Refining a minibinder against a BLUF domain protein

The target is a protein from Hymenobacter with a BLUF domain, a type of flavin-based blue-light sensor.

Target sequence: MHHLIYLSTPSHALTDAELGELLRSARARNAELNVTGMLFYGPGHFLQLLEGDELTLAALYEHIGQDARHHSLVKLADKAVVGRSFGDWAMAFRPLDPELFRYVHGYQPLEDVNLVNTGLSHADVMLLELLRTHLLGPQAD

Its binding site combines a helical stretch, from His122 to Leu135, with neighboring strands that carry Leu7, His45, Val74 and Leu76. The binder is a helical protein of 88 residues.

Starting binder: MSIEEQMELLFEAMMDLHPPAVRPFLEKAYEAFKEIVANPELYEKYMRELEEEIKSFPPEEKERLRILFRLVKSMIDKALEERAREER

The predicted pose of the binder on its target:
């Protein structure tokens, strides 16, 4: 079991429709690949944790790096882990109209994500929480 | 959690992420940011010094370090704003 954490810059501020399309397509692809984790989106940043087989994650990261919806990808973690910390793949963000996502599978409000009880290491939880608060918060670019 | 505690935990995590050869630089950067918390006017001086030191680093390492610098700056700015409001 392996996990990979990266940060990237969206090519533009994504609309609710674009975020919904990203959520659906990535969730379907990641389910087929047996990849779990979470993608966080805020103004100016994507932050993603992916869990799965090492070779699968390496190939997926290369594929993700070719996606025109973002650029300037930087890997923040790429290591073996004892097991999965997420049950599926989900996406966390603040939509302009939250009612559009009320019944959408894989959506979570950015503020509602609980990383403490995931089984991630303390260092990984701290890194993700600081990045969420300081780079994805209301004052983030 | 205090800004000093947050920075300590973040730099410990970054020590695990970066190659051992980068660790002496990370220790230097941590000390520089502690000085910046105490003396915010020193930010530009230390940032120039830190950026100069990483010039020869591999591009991916430079990008990771620049993300770290942005994150720490945001943490410090937020902590200083909170201190200013509490003081008046």
């Amino acid at each position: 079991m392996h996990h990979l954490i990266y940060l990237s810059t969206p090519s533009h501020a994504l609309t609710d429709a674009e975020l919904g399309e990203l959520l659906r397509s990535a969730r379907a692809r990641n389910a087929e690949l047996n990849v779990t984790g979470m993608l966080f989106y805020g103004p100016g940043h994507f932050l993603q944790l992916l869990e799965g087989d090492e070779l699968t994650l390496a190939a997926l990261y290369e594929h993700i790096g070719q996606d025109a919806r973002h650029h300037s990808l930087v890997k923040l973690a790429d290591k073996a882990v004892v097991g999965r910390s997420f049950g599926d793949w989900a996406m966390a963000f603040r939509p302009l109209d939250p009612e559009l996502f009320r019944y959408v599978h894989g959506y979570q409000p950015l503020e509602d994500v609980n990383l403490v009880n995931t089984g991630l290491s303390h260092a990984d939880v701290m890194l993700l929480e600081l990045l969420r608060t300081h780079l994805l918060g209301p004052q983030a670019d | 959690m205090s800004i000093e505690e947050q920075m300590e935990l973040l730099f410990e995590a970054m020590m695990d992420l970066h190659p051992p050869a980068v660790r002496p630089f990370l220790e230097k950067a941590y000390e520089a940011f502690k000085e910046i918390v105490a003396n915010p006017e020193l930010y530009e001086k230390y940032m120039r010094e830190l950026e100069e030191e990483i010039k020869s680093f591999p591009p991916e390492e430079k990008e990771r370090l620049r993300i770290l610098f942005r994150l720490v700056k945001s943490m410090i700015d937020k902590a200083l704003e909170e201190r200013a409001r509490e003081e008046r």

At the outset, the binder's first helix rests Leu9 and Leu10 on the target's helical stretch, while its fourth helix spans both parts of the site. All structures and binding changes here are computed predictions, not measurements. Mutations always refer to the binder, and each mutant is compared with the parent sequence, the best design up to that point.

The mutant Q6Y+L9R+E60Q is predicted to bind worse. In the parent, Leu9 lies against the target's His122 and Met126, Glu60 grazes its Lys75, and Gln6 has no steady partner. The mutant cannot be placed reliably, so its contacts offer no explanation and no one mutation can be blamed.

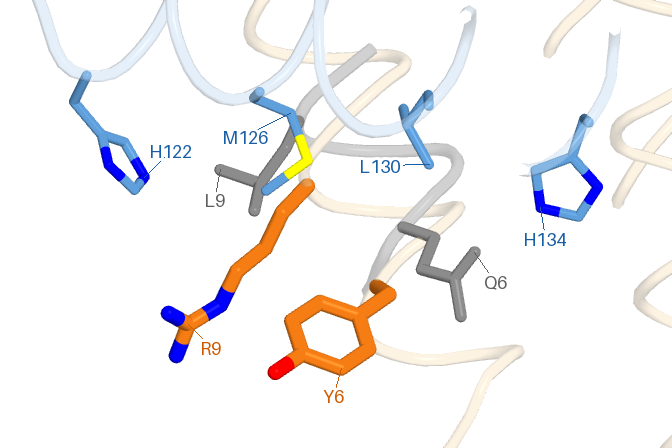
Q6Y and L9R overlaid on the parent pose near target His122, Met126, Leu130 and His134, with old side chains gray, new ones orange and target residues blue. Each close-up shows one of several predicted models, with close polar atoms joined by dashes; the text counts only contacts that most of the models share.

E86A leaves predicted affinity about the same. Neither glutamate nor alanine at this end of the fourth helix makes a lasting contact with the target, and the parent is kept.

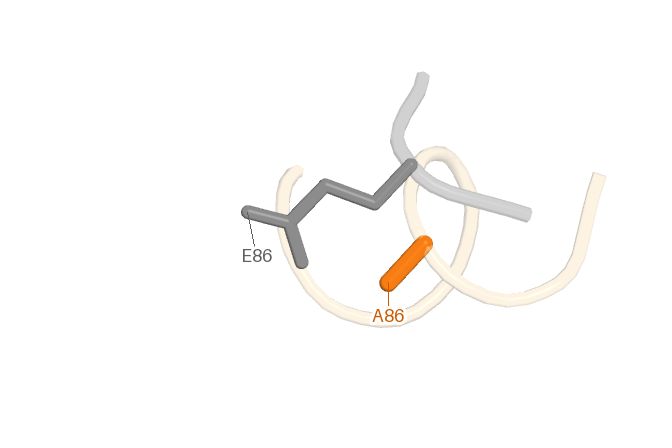
E86A, with no target residue close enough to draw.

With L9E+S74R+K78R, predicted affinity is higher. Glu9 keeps leucine's contact with the target's Met126 and adds a hydrogen bond to its His122. Arg74 hydrogen-bonds to the backbone of target His134, a residue that serine also engaged, and Arg78 packs and bonds against the same histidine, where lysine had no steady contact. Elsewhere, binder Gln6 gains contacts with target Leu130 and His134, and binder Asp16 with Ala123, while binder Leu17 leaves Leu76. Long polar side chains may suit these histidines because they can both pack and hydrogen-bond, although the credit cannot be divided. This mutant becomes the parent sequence.

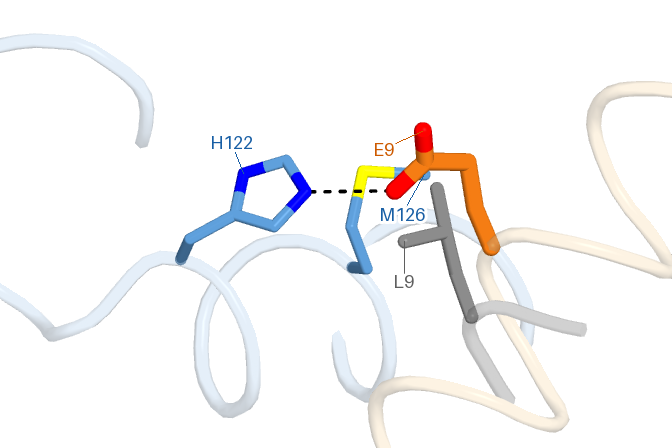
L9E beside target His122 and Met126.

E9Y underperforms in silico. The binder adopts a different pose, in which Tyr9 bonds to the target's Lys79 and rests on its Ala123, replacing glutamate's contacts with His122 and Met126. The aromatic ring may fit the original position poorly.

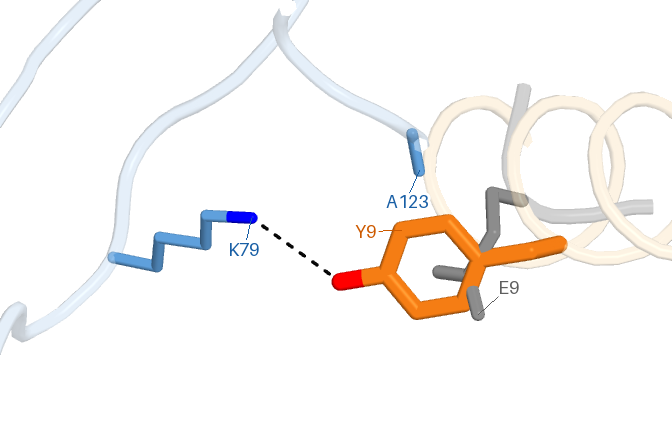
E9Y near target Lys79 and Ala123, with the parent overlaid on the mutant pose.

R74Q is predicted to impair binding. Arginine packs against the target's His134 and bonds to its backbone, whereas the shorter glutamine only brushes His134 and Leu135. The pose shifts, and the binder loses Gln6's packing on target Leu130 and the hydrogen bonds from Glu9 to His122 and from Arg70 to His45. Firm contact at position 74 may therefore help seat both helices.

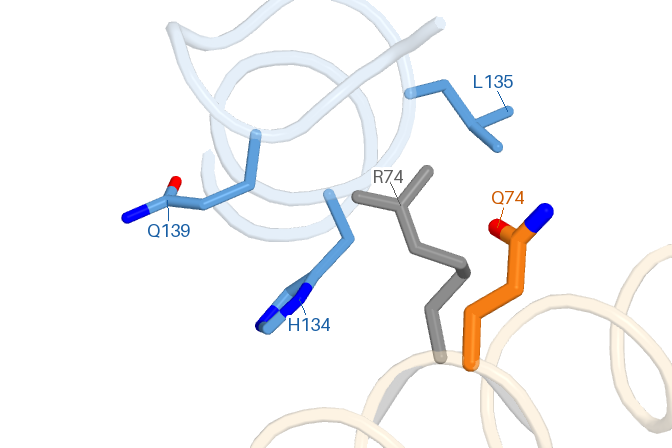
R74Q beside target His134, Leu135 and Gln139.

For D16E, predicted affinity is much higher. Both aspartate and glutamate, in the first helix, lie against the target's Ala123. The binder actually loses hydrogen bonds from Arg64 to the backbone of target Lys75 and from Arg70 to target His45, so the contacts do not explain the gain. Glutamate's extra methylene and greater preference for helices are possible reasons. D16E is carried into the parent sequence.

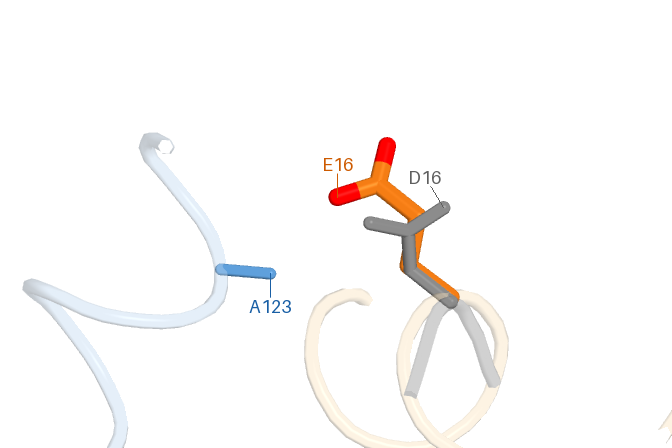
D16E beside target Ala123.

L17F+E60D+R70Q is predicted to be very harmful. In the parent, Leu17 fits against the target's Ala123 and Leu127, while Glu60 and Arg70 touch the target only lightly. Phenylalanine might crowd that nonpolar patch, but the mutant has no dependable pose and the three effects cannot be separated.

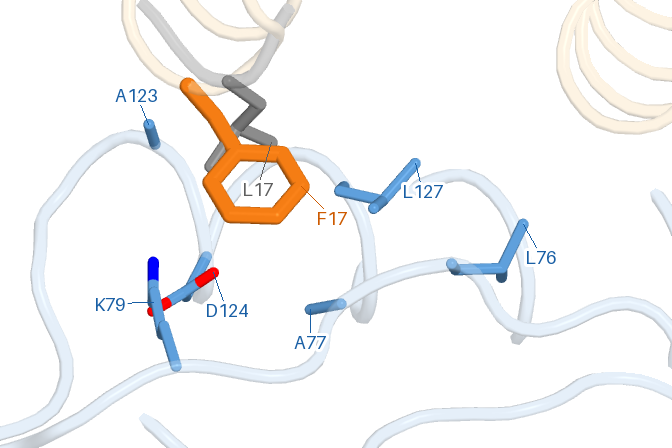
L17F overlaid on the parent pose near target Leu76, Ala123, Asp124 and Leu127.

The mutant E9H+L10Y+E60Q is predicted to bind far worse. It replaces Glu9, which bonds to the target's His122, and Leu10, which covers its Leu130, with adjacent rings, and it removes a peripheral charge. The rings may disturb the fit between helices, though with no trustworthy pose this remains a guess.

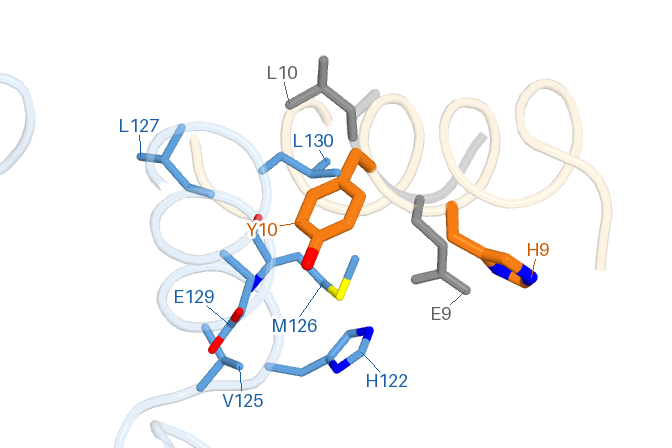
E9H and L10Y overlaid on the parent pose near target His122, Met126, Leu127 and Leu130.

Q6L+E9N+R74L is predicted to be harmless, though it brings no gain. In a different pose, Leu6 trades glutamine's contacts with target Leu130 and His134 for packing on Ala123, Met126 and Leu127. Asn9 loses the bond to target His122 and merely skims Ala123. Leu74 rests on target His134, whereas Arg74 in the current parent rests on Leu135. New hydrophobic contacts may compensate for lost hydrogen bonds, which suggests that the polar arrangement is not the only workable one. The parent is retained.

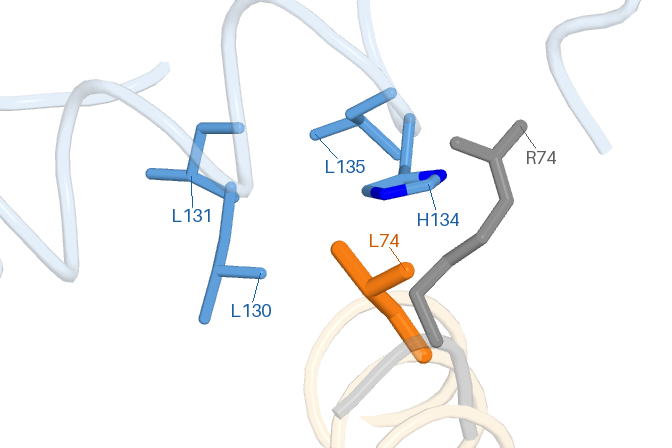
R74L near target Leu130, Leu131, His134 and Leu135, with the parent overlaid on the mutant pose.

L10H lowers predicted affinity sharply. Leucine pairs with the target's Leu130, but histidine, in an altered pose, bonds to the backbone of target Ala123 and lies against Ala123, Asp124 and Leu127. The new contacts apparently cannot replace a well-matched hydrophobic pair. A polar ring may be unsuitable here, which would also fit the earlier mutant containing Tyr10.

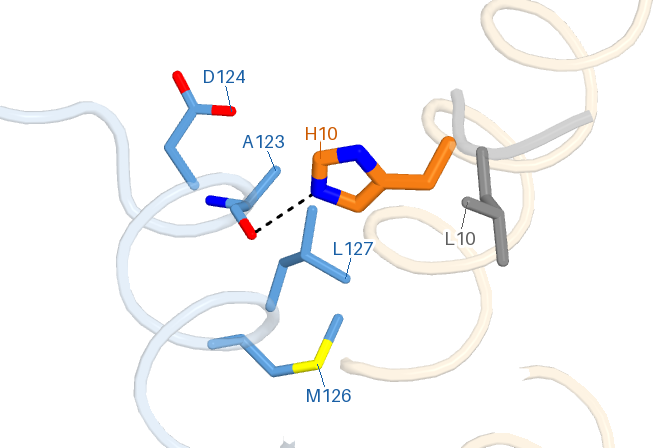
L10H near target Ala123, Asp124, Met126 and Leu127, with the parent overlaid on the mutant pose.

H18W+R23T+E63P outperforms the parent in silico. Trp18, in the loop after the first helix, forms a hydrogen bond to the backbone of target Leu76, where histidine had no steady contact. Position 23 stays out of the interface, and Pro63 packs against the target's Val74 as glutamate did. The binder's Leu17 also reaches target Asp124, and its Arg70 regains the bond to His45. The indole's bond to the strand is a plausible contributor, but no mutant isolates it. All three mutations enter the parent sequence.

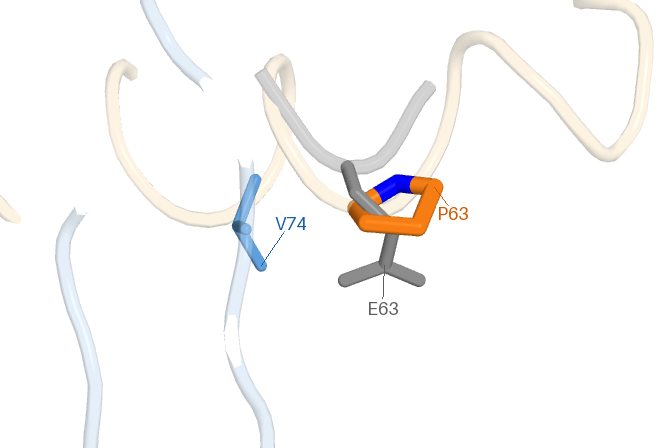
E63P beside target Val74.

P63W is predicted to impair binding severely. Tryptophan still touches the target's Val74, so the contacts alone do not account for the loss. Because both glutamate and proline are accommodated, the likeliest inference is that the indole is too bulky for this spot against the strand.

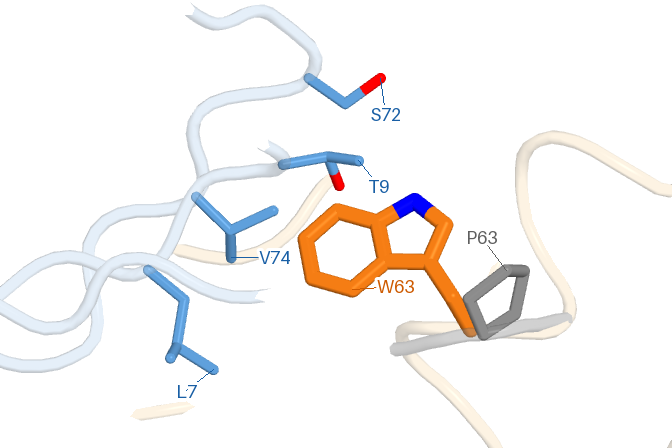
P63W near target Leu7, Thr9, Ser72 and Val74, with the parent overlaid on the mutant pose.

Predicted affinity is lower for E9L+E16D+R78K. Leu9 keeps the contact with target Met126 but cannot bond to His122. Lys78 still engages target His134 but lacks arginine's bond to the backbone of Thr133. Asp16 stays on target Ala123, yet it reverses a mutation that was favorable alone, so the lost hydrogen bonds need not be the cause.

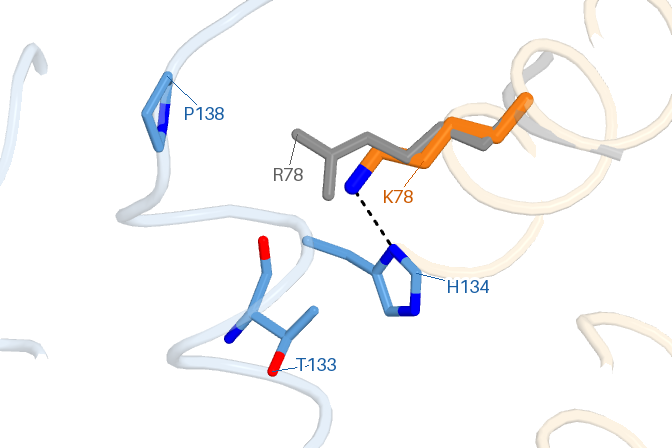
R78K beside target Thr133, His134 and Pro138.

E16D+R70D+R78W underperforms by a wide margin in silico. Besides shortening Glu16, it replaces the arginines that bond to the target's His45 and to its Thr133 and His134. Aspartate is short and oppositely charged, and tryptophan lacks arginine's flexibility, but no reliable pose emerges to show which matters.

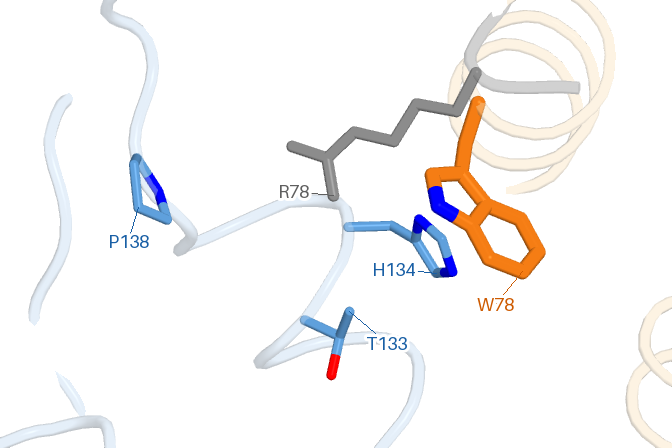
R78W overlaid on the parent pose near target Thr133, His134 and Pro138.

E87A makes no appreciable difference to predicted binding. Like its neighbor at position 86, this residue has no steady target contact before or after mutation, and the parent stands.

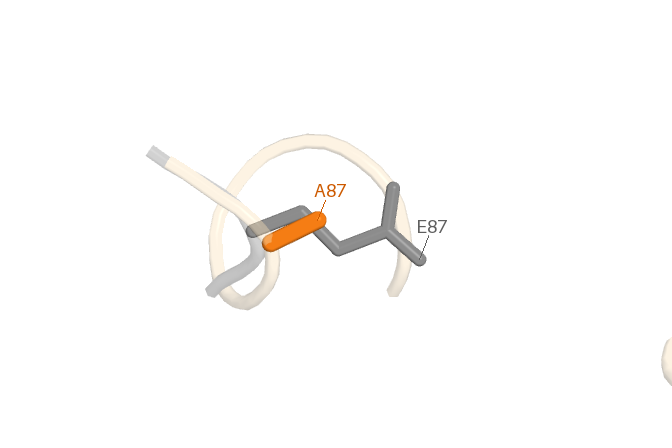
E87A, with no target residue near enough to show.

R64E+M75N+R78K is predicted to bind much worse, and its placement is uncertain. In the parent, Arg64 skims the target strand from Val74 to Leu76, while Met75 and Arg78 both lie against target His134. Changing those two together may strip away support around the histidine, although the charge reversal at position 64 could also contribute.

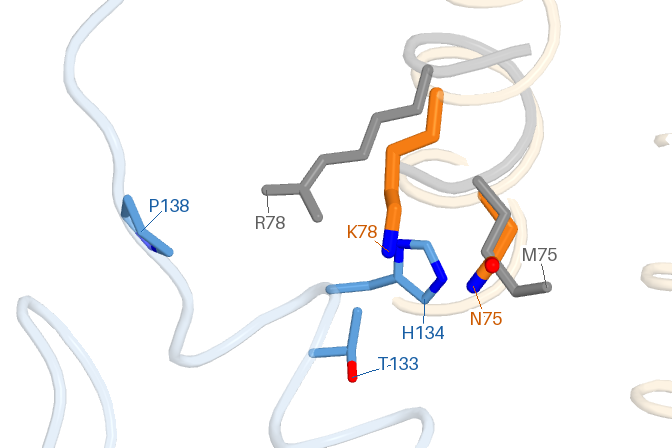
M75N and R78K overlaid on the parent pose near target Thr133, His134 and Pro138.

With M15K+R64K+I67V, predicted affinity is essentially unchanged. Position 15 remains off the interface, Lys64 grazes the strand as arginine did, and Val67 keeps isoleucine's packing on the target's Leu7, Val74 and Leu76. Binder Met14 gains a contact with target Leu127. Conserving charge at 64 and a branched hydrocarbon at 67 probably preserves the fit. These mutations are not carried forward.

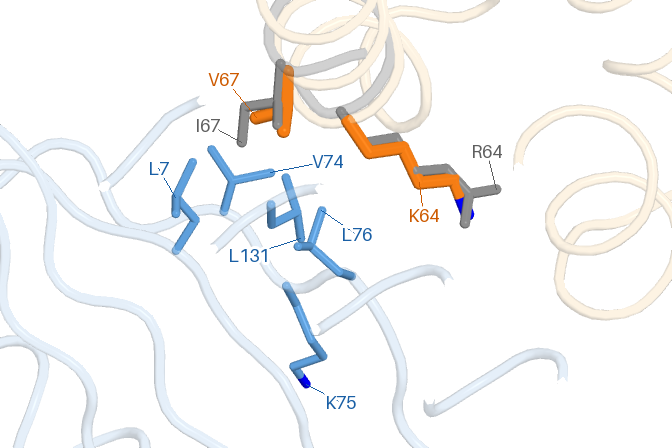
R64K and I67V near target Leu7, Val74, Lys75, Leu76 and Leu131.

The best design is thus L9E+D16E+H18W+R23T+E63P+S74R+K78R. It is predicted to bind far better than the starting sequence, and its interface is modelled with confidence.

Final binder: MSIEEQMEELFEAMMELWPPAVTPFLEKAYEAFKEIVANPELYEKYMRELEEEIKSFPPEEKPRLRILFRLVKRMIDRALEERAREER

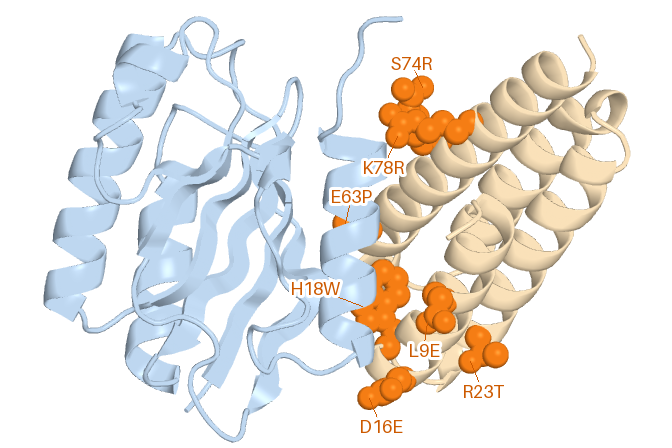
The final complex, with the target pale blue, the binder pale orange and side chains that differ from the start as orange spheres.

For this target, the predictions favor an aliphatic center bordered by long polar side chains. In the center, binder Leu10 covers target Leu130, Leu17 meets Ala123 and Leu127, and Leu71, which was never varied, lies on Leu130, Leu131, His134 and Leu135. Isoleucine or valine at binder position 67 suits the target's strands. Around this center, the clearest single gain comes from glutamate in place of aspartate at binder position 16.

The predictions also favor surrounding the target's His134, here with binder Gln6, Met75 and Arg78, and placing arginine, or in another pose leucine, at position 74. Hydrogen bonds from binder Glu9 to His122, Arg70 to His45 and Trp18 to the Leu76 backbone complete the border, though the evidence for Glu9 is partial and that for Arg70 and Trp18 comes only from combined mutations. Binder positions 86 and 87 appear to matter little. The substitutions to avoid, on these predictions, are tyrosine at 9, a polar ring at 10, tryptophan at 63 and glutamine at 74.